# A designed minibinder against the tRNA-specific adenosine deaminase of Gammaproteobacteria

The surface covered by this binder is a strongly basic helical face of the target, edged by loops that add greasy patches and one more lysine. The target is a tRNA-specific adenosine deaminase, an enzyme that converts adenosine to inosine in tRNA. The structures and the binding outcomes given here were all computed; none was measured.

Target sequence: MNNQEHDEYWMRQALAYADKAEAENEIPVGAVIVRDGQLIAAGWNRSIGCHDPSAHAEMMAIREAGKQVQNYRLVDCTLYVTLEPCPMCAGLLVHSRVKRVVYGASDAKTGAAGSIMNLLQEPQLNHQPEVTSGVLGEQCSEKLSNFFRRRRKEHKAAKKARKLQGDSAAQD

Starting binder sequence, 76 residues: QFDFEEFFEELDEQMEPVAEEAMEAIKEGGDEEEMQEIFKQLVKEKFSPSMLQFLEEEDFDELYEDFMEELEELLR

Structure prediction before any mutation:
Amino acid sequence: MNNQEHDEYWMRQALAYADKAEAENEIPVGAVIVRDGQLIAAGWNRSIGCHDPSAHAEMMAIREAGKQVQNYRLVDCTLYVTLEPCPMCAGLLVHSRVKRVVYGASDAKTGAAGSIMNLLQEPQLNHQPEVTSGVLGEQCSEKLSNFFRRRRKEHKAAKKARKLQGDSAAQD
Amino acid sequence: QFDFEEFFEELDEQMEPVAEEAMEAIKEGGDEEEMQEIFKQLVKEKFSPSMLQFLEEEDFDELYEDFMEELEELLR
Repeated sequence: MNNQEHDEYWMRQALAYADKAEAENEIPVGAVIVRDGQLIAAGWNRSIGCHDPSAHAEMMAIREAGKQVQNYRLVDCTLYVTLEPCPMCAGLLVHSRVKRVVYGASDAKTGAAGSIMNLLQEPQLNHQPEVTSGVLGEQCSEKLSNFFRRRRKEHKAAKKARKLQGDSAAQD
Repeated sequence: QFDFEEFFEELDEQMEPVAEEAMEAIKEGGDEEEMQEIFKQLVKEKFSPSMLQFLEEEDFDELYEDFMEELEELLR
């Protein structure tokens, strides 16, 4: 399996964990942490359900990986995440000493691995992981687009239902 | 990452100038296909890059249909 096929395999696993987030009505972002070709940990976005603004896929995966390897330094690990890390998660990845960060879709709003800033390659920080971008990028982006499309429809339907309920109550 | 309350607030805010200009174009006339294309171009011009990033072709059609539905309700 060449490097591209290897990275695509693990990004597909991250996408499967993004499905867990979607099933919980969370933004569908998933992450896996791999060392020596083995799955060490996984995470998916849970910020709404956990009432925790830090509960991003990367954060959850890294916390679990630290427990699994019994070390906060995740040396020789690779993080695969379906969406470009935000500044919070990028800072965490630097602290974690991961060897590689692989991401799928770019994040034009908060992406800190090249879109609005690049904390992963900031030379003044004490670690710069290798970064690979765009792995299954269209599939990762499509999952987000499909989710937002569904949520727009739900939002519209809820808004219309509330309007009809209000009109009915006023007639009573 | 995305915040749902912020996402829908931004969508509504960015849609307002699109709707205003689309209504002006409707007053000038044109067929349905022409109006849909004008609306789609206005979305591309007015929406932020982060809002546009995850819009696919069918999403522009959906937004147009939602706009026309709301417009028809206002004119009722």

On the target, the helical face carries Arg149, Arg151, Arg152, Lys156, Lys159 and Lys160, with Leu144, Phe147 and Phe148 among them. Ile27, Leu83 and the stretch from Ala105 to Thr110 lie in the neighbouring loops.

In the starting model, the binder's first helix and the loop before it placed Phe2, Phe4, Phe7 and Phe8 against the greasy patches and the arginines, while Glu6 and Glu10 paired with target Lys109. From its third helix, Phe54 packed around Leu144 and Phe148. Glu56, Glu58, Asp59, Asp66, Glu69 and Glu73 faced the basic residues. This was the first current lead.

## p.Phe2Tyr, p.Glu6Asp, p.Glu56Ala and p.Leu63Tyr

With p.Phe2Tyr, p.Glu6Asp, p.Glu56Ala and p.Leu63Tyr together, the design was expected to be a far weaker binder, and the current lead stayed. Phe2 had packed on target Ile27 and Phe148, Glu6 had paired with Lys109, and Glu56 with Arg149; Leu63 had only grazed Arg152. The model gave no reliable placement for the new side chains. Tyrosine's hydroxyl may have brought unwelcome polarity to the greasy contact at position 2.

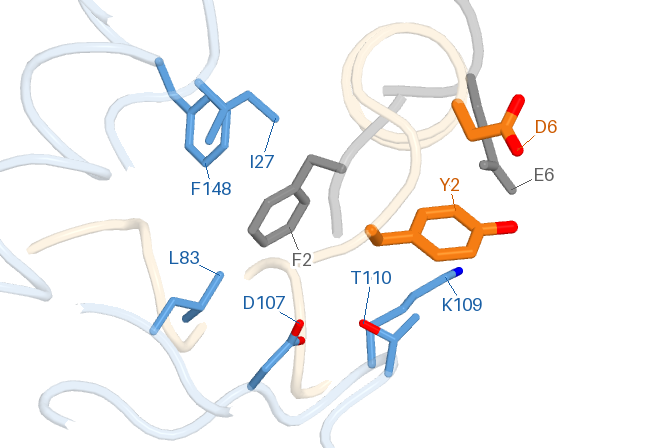
Close-up of p.Phe2Tyr and p.Glu6Asp, with the old side chains gray, the new ones orange and target residues, including Ile27, Lys109 and Phe148, blue. In every panel, a dashed line is a polar contact in that particular model; the text goes by what most predictions agree on, which may be fewer bonds.

## p.Glu56Gln, p.Asp59Glu and p.Asp66Arg

The next design carried p.Glu56Gln, p.Asp59Glu and p.Asp66Arg, and its modelled interaction got far weaker; the lead was kept. Before, Glu56 and Asp59 had formed salt bridges with target Arg149, Asp59 also with Arg152, and Asp66 with Lys156. No dependable interface was modelled afterwards. An arginine at position 66 would probably repel Lys156, although the three changes were not separated.

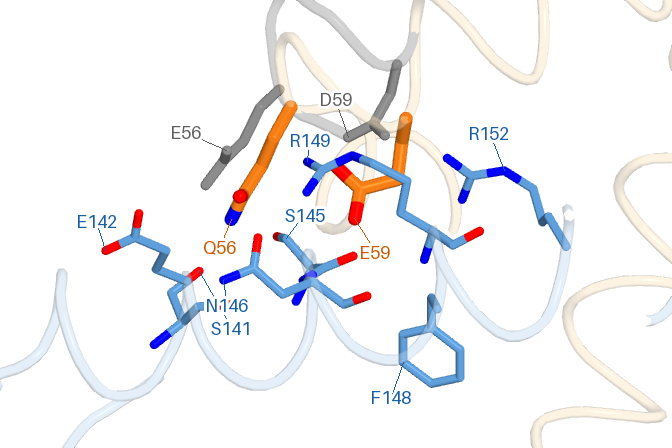
Close-up of p.Glu56Gln and p.Asp59Glu, laid onto the earlier design's pose, with target Ser145, Arg149 and Arg152.

## p.Phe54Met, p.Glu62Met, p.Leu63Arg and p.Glu73Ala

Substituting p.Phe54Met, p.Glu62Met, p.Leu63Arg and p.Glu73Ala gave a design predicted to bind far more weakly, so the lead did not change. Phe54 had packed on target Ser141, Leu144, Ser145 and Phe148, and Glu73 had paired with Lys163. Glu62 and Leu63 had made only marginal contacts. The new arrangement could not be modelled with confidence; loss of the aromatic ring at position 54 may have contributed.

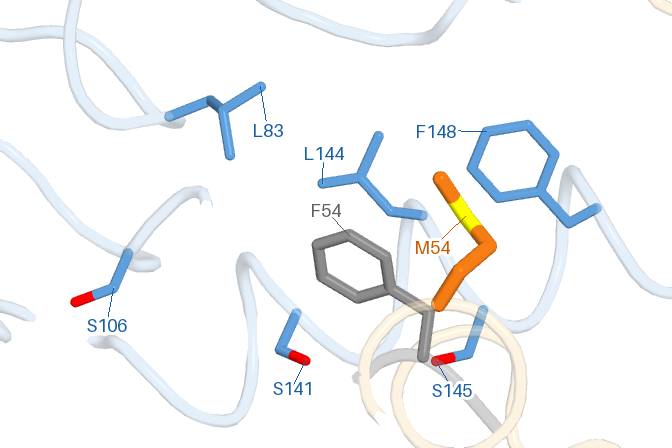
Close-up of p.Phe54Met, laid onto the earlier design's pose, with target Leu83, Leu144 and Phe148.

## p.Glu56Lys, p.Glu58Asp and p.Asp59Gln

For p.Glu56Lys, p.Glu58Asp and p.Asp59Gln, the prediction was a far weaker binder, and the lead remained in place. Here the contacts could be read. Lys56 still packed on target Ser145 but lost the salt bridge with Arg149, and Asp58 made only slight contact with that arginine. Gln59 gained hydrogen bonds to Ser145 while losing its salt bridges with Arg149 and Arg152. Glu62 newly paired with Arg149. Less negative charge opposite the arginines is a likely part of the cost.

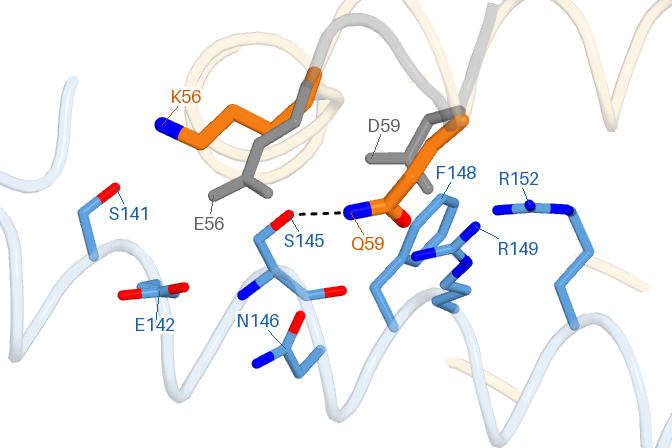
Close-up of p.Asp59Gln and p.Glu56Lys, with target Ser145, Arg149 and Arg152.

## p.Glu6Leu, p.Phe8Leu, p.Glu10Gln and p.Glu62Phe

The combination p.Glu6Leu, p.Phe8Leu, p.Glu10Gln and p.Glu62Phe made the modelled interaction far weaker, leaving the lead as it was. Glu6 and Glu10 had both paired with target Lys109, and Phe8 had packed on Arg151, Arg152 and His155. None of the replacements was placed reliably. Removing both negative charges facing Lys109 plausibly hurt, but the loss of Phe8 came with it.

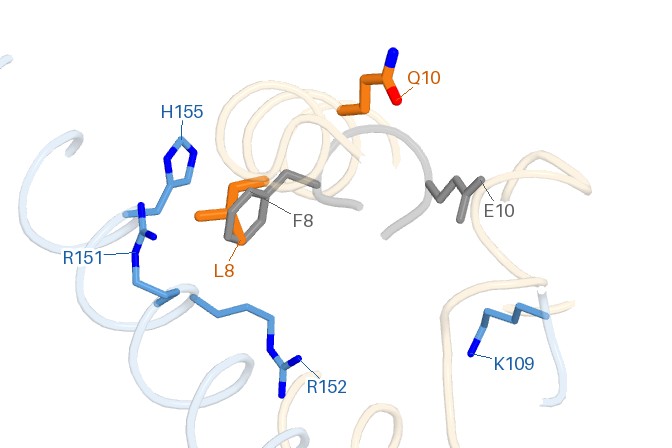
Close-up of p.Phe8Leu and p.Glu10Gln, with target Lys109, Arg151, Arg152 and His155.

## p.Glu10Asp, p.Glu62Asp and p.Glu69Asp

This design, with p.Glu10Asp, p.Glu62Asp and p.Glu69Asp, was expected to be a far weaker binder and was not carried forward. Glu10 had paired with target Lys109 and Glu69 with Lys156 and Lys160, whereas Glu62 had only brushed the surface. Charge was preserved throughout, yet no trustworthy interface emerged. Aspartate is shorter, so it may have reached the lysines less well.

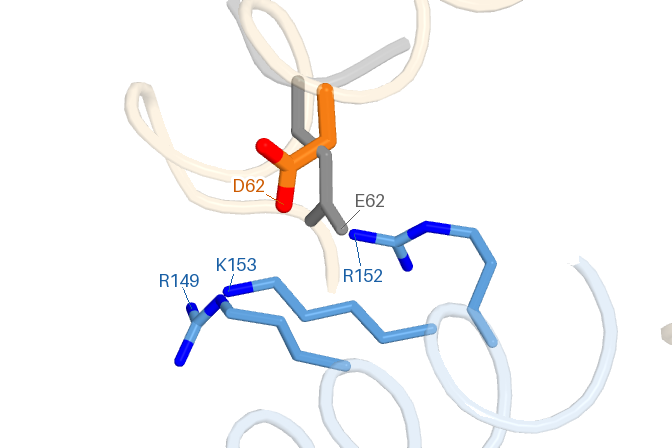
Close-up of p.Glu62Asp, with target Arg149, Arg152 and Lys153.

## p.Phe4Met, p.Gln53Leu, p.Phe54Val and p.Glu69Arg

After p.Phe4Met, p.Gln53Leu, p.Phe54Val and p.Glu69Arg, the modelled interaction was weaker, and the lead held. Met4 kept most of Phe4's packing but lost target Ile48. Leu53 lost the side-chain hydrogen bonds to the backbone of Ser106 and Ala108. Val54 retained Phe148 but no longer packed on Ser141, Leu144 or Ser145, and Arg69 had no steady contact. Valine's smaller size probably explains the reduced packing at position 54.

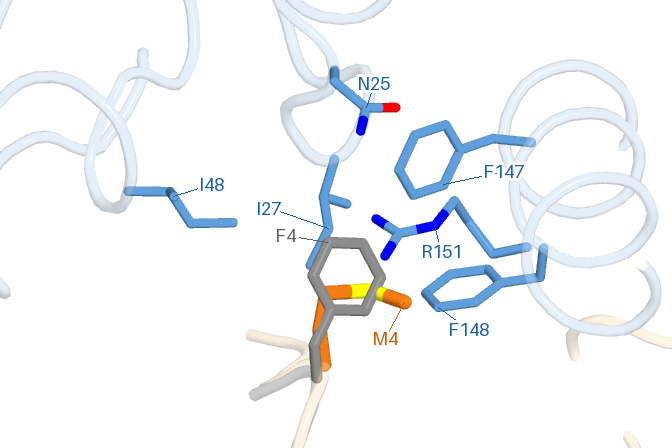
Close-up of p.Phe4Met, with target Ile27, Ile48, Phe147, Phe148 and Arg151.

## p.Phe8Glu, p.Leu55Val and p.Glu69Asp

With p.Phe8Glu, p.Leu55Val and p.Glu69Asp, the design was predicted to be a far weaker binder; the lead was unchanged. Glu8 barely met target Arg152 and His155, where Phe8 had packed firmly, and it formed no salt bridge. Asp69 lost both lysine partners, and nearby Phe4 lost its packing on Ile27, Ile48 and Phe147. The added charge at position 8 apparently did not make up for the lost aromatic surface.

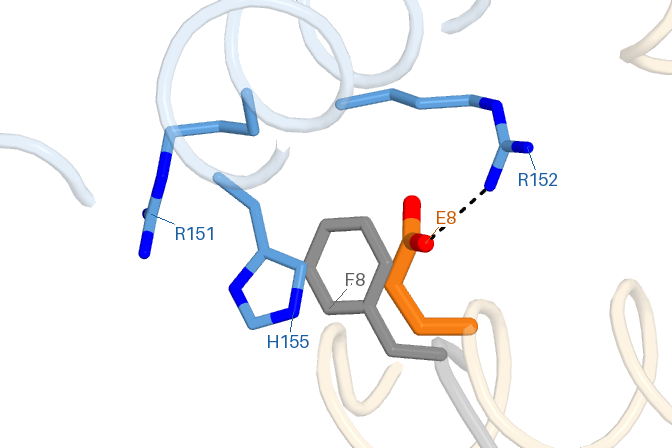
Close-up of p.Phe8Glu, with target Arg151, Arg152 and His155.

## p.Phe8Leu, p.Glu10Ile, p.Asp59Thr and p.Glu62Ala

Together, p.Phe8Leu, p.Glu10Ile, p.Asp59Thr and p.Glu62Ala made the modelled interaction far weaker, and the lead was retained. The packing of Phe8, the Glu10 pairing with target Lys109 and the Asp59 pairings with Arg149 and Arg152 were all at stake, and no firm interface replaced them. Neutral side chains at positions 10 and 59 could not restore those charge pairs, a probable part of the loss.

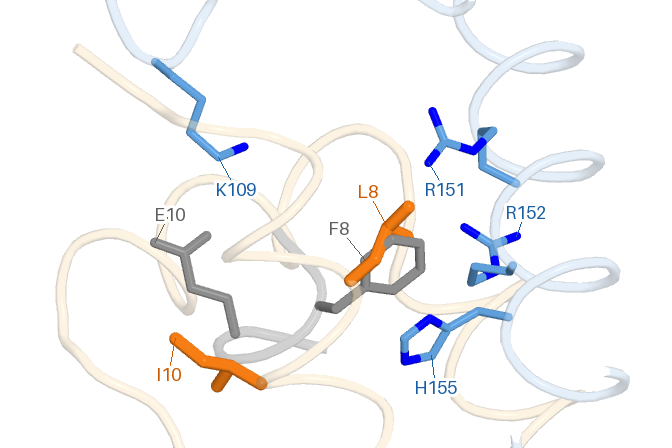
Close-up of p.Phe8Leu and p.Glu10Ile, with target Lys109, Arg151, Arg152 and His155.

## p.Leu11Tyr, p.Lys46Asn and p.Phe54Trp

The design with p.Leu11Tyr, p.Lys46Asn and p.Phe54Trp was expected to be a stronger binder and became the current lead. Tyr11 kept packing on target Arg152 and added His155. Trp54 added Leu83 and kept Leu144, Phe148 and its backbone hydrogen bond to Ser145. Residue 46 touched nothing before or after. The larger aromatic surfaces may have outweighed the lost salt bridges of Glu56 and Glu73, but no single substitution can be credited.

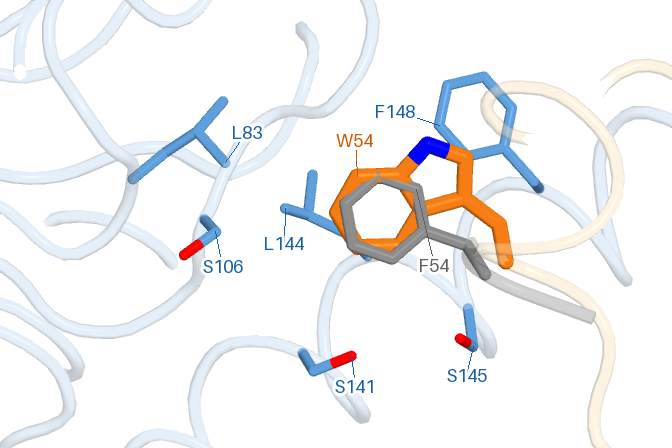
Close-up of p.Phe54Trp, with target Leu83, Ser141, Leu144 and Phe148.

## p.Asp12Lys, p.Asp59Leu and p.Glu69Ala

Built on that lead, p.Asp12Lys, p.Asp59Leu and p.Glu69Ala gave a far weaker predicted binder, and the lead stood. Asp12 had bonded to target His155 and paired with Lys159; Asp59 had held Arg149 and Arg152, and Glu69 had held Lys156. The model found no convincing replacement interface. Lysine at position 12 would be expected to repel Lys159.

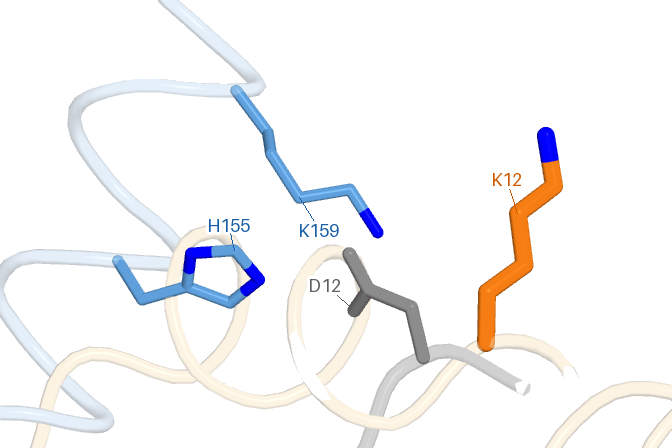
Close-up of p.Asp12Lys, laid onto the earlier design's pose, with target His155 and Lys159.

## p.Phe4Asp, p.Glu6Tyr, p.Glu58Asp and p.Glu73Gln

Introducing p.Phe4Asp, p.Glu6Tyr, p.Glu58Asp and p.Glu73Gln left the modelled interaction far weaker, so the lead was not replaced. Asp4 gained a salt bridge with target Arg151 but lost all of Phe4's packing, including that on Ile27 and Phe147. Asp58 and Gln73 lost their former partners, Arg149 and Lys160, and Tyr6 still barely met Lys109. Small, charged Asp4 probably could not replace the greasy contact.

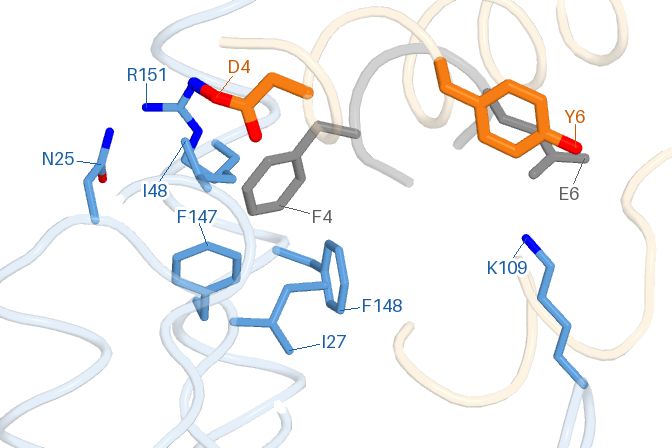
Close-up of p.Phe4Asp and p.Glu6Tyr, with target Ile27, Lys109, Phe147, Phe148 and Arg151.

## p.Phe7Trp, p.Ser50Trp and p.Leu63Met

A design combining p.Phe7Trp, p.Ser50Trp and p.Leu63Met was expected to be a weaker binder, and the lead persisted. Trp7 still packed on target Phe148, Trp50 still packed on Ala108 and Lys109, and Met63 gained packing on Arg152. Glu56 recovered its salt bridge with Arg149, although Tyr11 lost His155. These mostly preserved contacts do not account for the decline.

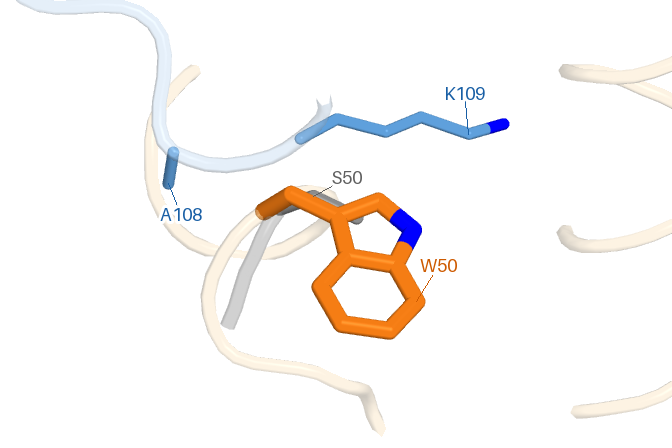
Close-up of p.Ser50Trp, with target Ala108 and Lys109.

## p.Asp12Ala, p.Glu62Trp, p.Leu63Ile and p.Glu73Leu

When p.Asp12Ala, p.Glu62Trp, p.Leu63Ile and p.Glu73Leu were combined, the modelled interaction became far weaker; the lead was kept. In the lead, Asp12 had paired with target Lys159, Glu62 with Lys153 and Glu73 with Lys160. The new interface was too uncertain to interpret. Losing three negative charges opposite lysines is a plausible contributor.

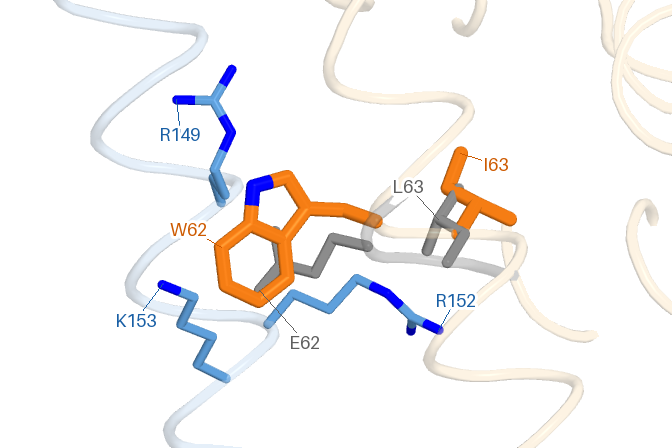
Close-up of p.Glu62Trp and p.Leu63Ile, with target Arg149, Arg152 and Lys153.

## p.Phe2Ile, p.Phe4Glu and p.Leu55Met

Carrying p.Phe2Ile, p.Phe4Glu and p.Leu55Met, the next design was predicted to be a stronger binder and took over as the current lead. Ile2 kept the packing on target Ile27, Leu83 and Phe148. Glu4 gave up Ile27, Ile48 and Phe148 but still packed on Phe147 and Arg151, adding a salt bridge with Arg151. Met55 made only slight contacts. Glutamate's opposite charge suits Arg151, though the gain belongs to the set.

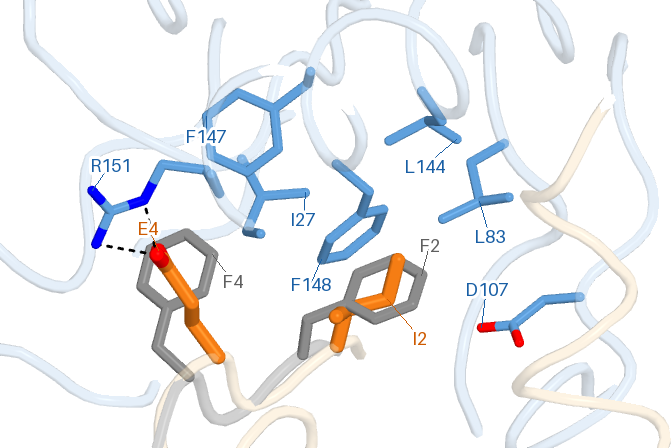
Close-up of p.Phe4Glu and p.Phe2Ile, with target Ile27, Leu83, Phe147, Phe148 and Arg151.

## p.Ile2Phe, p.Phe8His and p.Glu69Trp

From this lead, p.Ile2Phe, p.Phe8His and p.Glu69Trp produced a far weaker predicted binder and were not retained. Ile2 had filled the contact with target Ile27, Leu83 and Phe148; Phe8 had packed on Phe148, Arg151, Arg152 and His155; Glu69 had paired with Lys156. No settled pose showed what replaced them. Tryptophan cannot supply the negative charge lost opposite Lys156, which may be one factor.

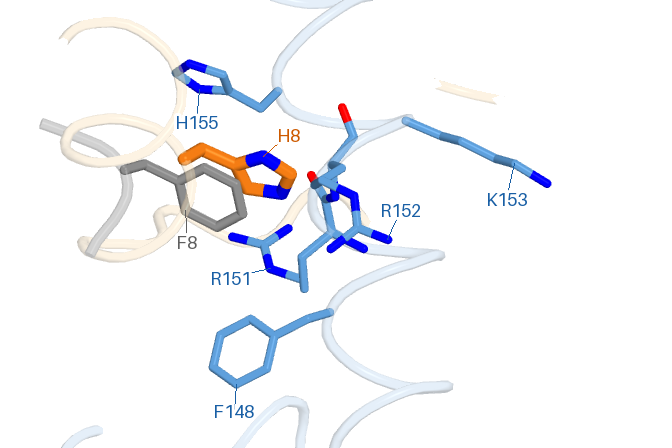
Close-up of p.Phe8His, laid onto the earlier design's pose, with target Phe148, Arg151, Arg152 and His155.

## p.Gln1Gly, p.Phe7Tyr, p.Pro49Gln and p.Glu62Asp

With p.Gln1Gly, p.Phe7Tyr, p.Pro49Gln and p.Glu62Asp, the modelled interaction got stronger, and this design became the current lead. Gly1 lost Gln1's contacts with target His56 but made a backbone hydrogen bond to Thr110. Tyr7 kept Phe148 and added a hydrogen bond to Arg152. Gln49 and Asp62 made only slight contacts. Tyrosine's added polarity may help beside Arg152, but the improvement was shared by four changes.

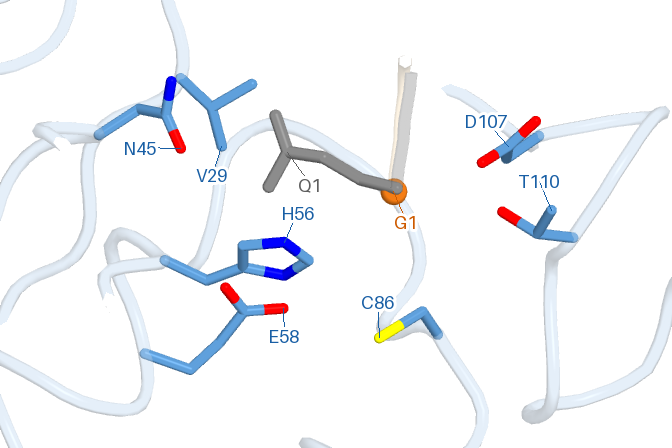
Close-up of p.Gln1Gly, with target His56, Asp107 and Thr110.

## The overall best design

That design was the best of the series, predicted to be a far stronger binder than the starting one.

Final binder sequence: GIDEEEYFEEYDEQMEPVAEEAMEAIKEGGDEEEMQEIFKQLVKENFSQSMLQWMEEEDFDDLYEDFMEELEELLR

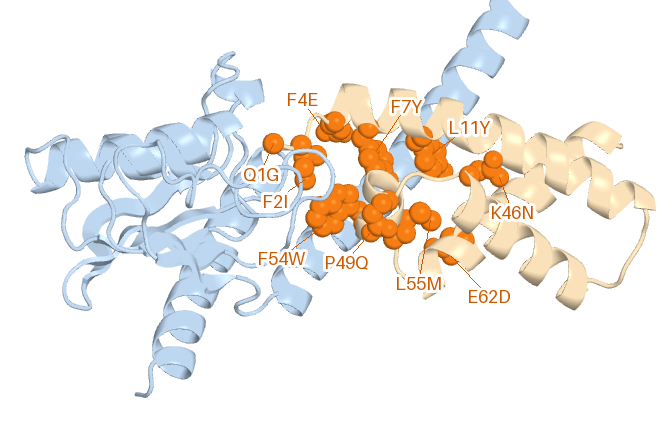
The whole final complex, with the target pale blue, the binder pale orange and the side chains that differ from the start shown as orange spheres.

## What this target wants from a binder

The predictions favor a greasy and aromatic core surrounded by negative charge. At binder position 54, a large aromatic fits best with the results: tryptophan appeared in an improved design, while methionine and valine appeared in weaker ones. Position 2 favored isoleucine against target Ile27, Leu83 and Phe148. Position 8 favored phenylalanine; leucine, glutamate and histidine all came with large losses. Tyrosine at positions 7 and 11 combined aromatic packing with some polarity near Arg152.

Around that core, acidic side chains suit the basic helices. The best design kept Glu10 facing Lys109, Asp12 facing Lys159, Glu56 and Glu58 facing Arg149, Asp59 facing Arg149 and Arg152, and Asp66 and Glu69 facing Lys156. Every design that changed any of these was predicted to be weaker, though always with other substitutions present. Length may matter as well as charge: aspartate came with losses at positions 10, 58 and 69, yet was tolerated at the lightly engaged position 62. At position 4, glutamate appeared in an improved design and aspartate in a much weaker one.

The predictions therefore advise against positive or neutral replacements at the acidic positions, and against trading Phe8 for a smaller or more polar side chain. Gln53, whose side chain bonds to the backbone of Ser106 and Ala108, also seems worth keeping. More bulk is not a general remedy, since the design with tryptophan at positions 7 and 50 was weaker. Because substitutions were always tested in groups, these are preferences to test singly, not established rules.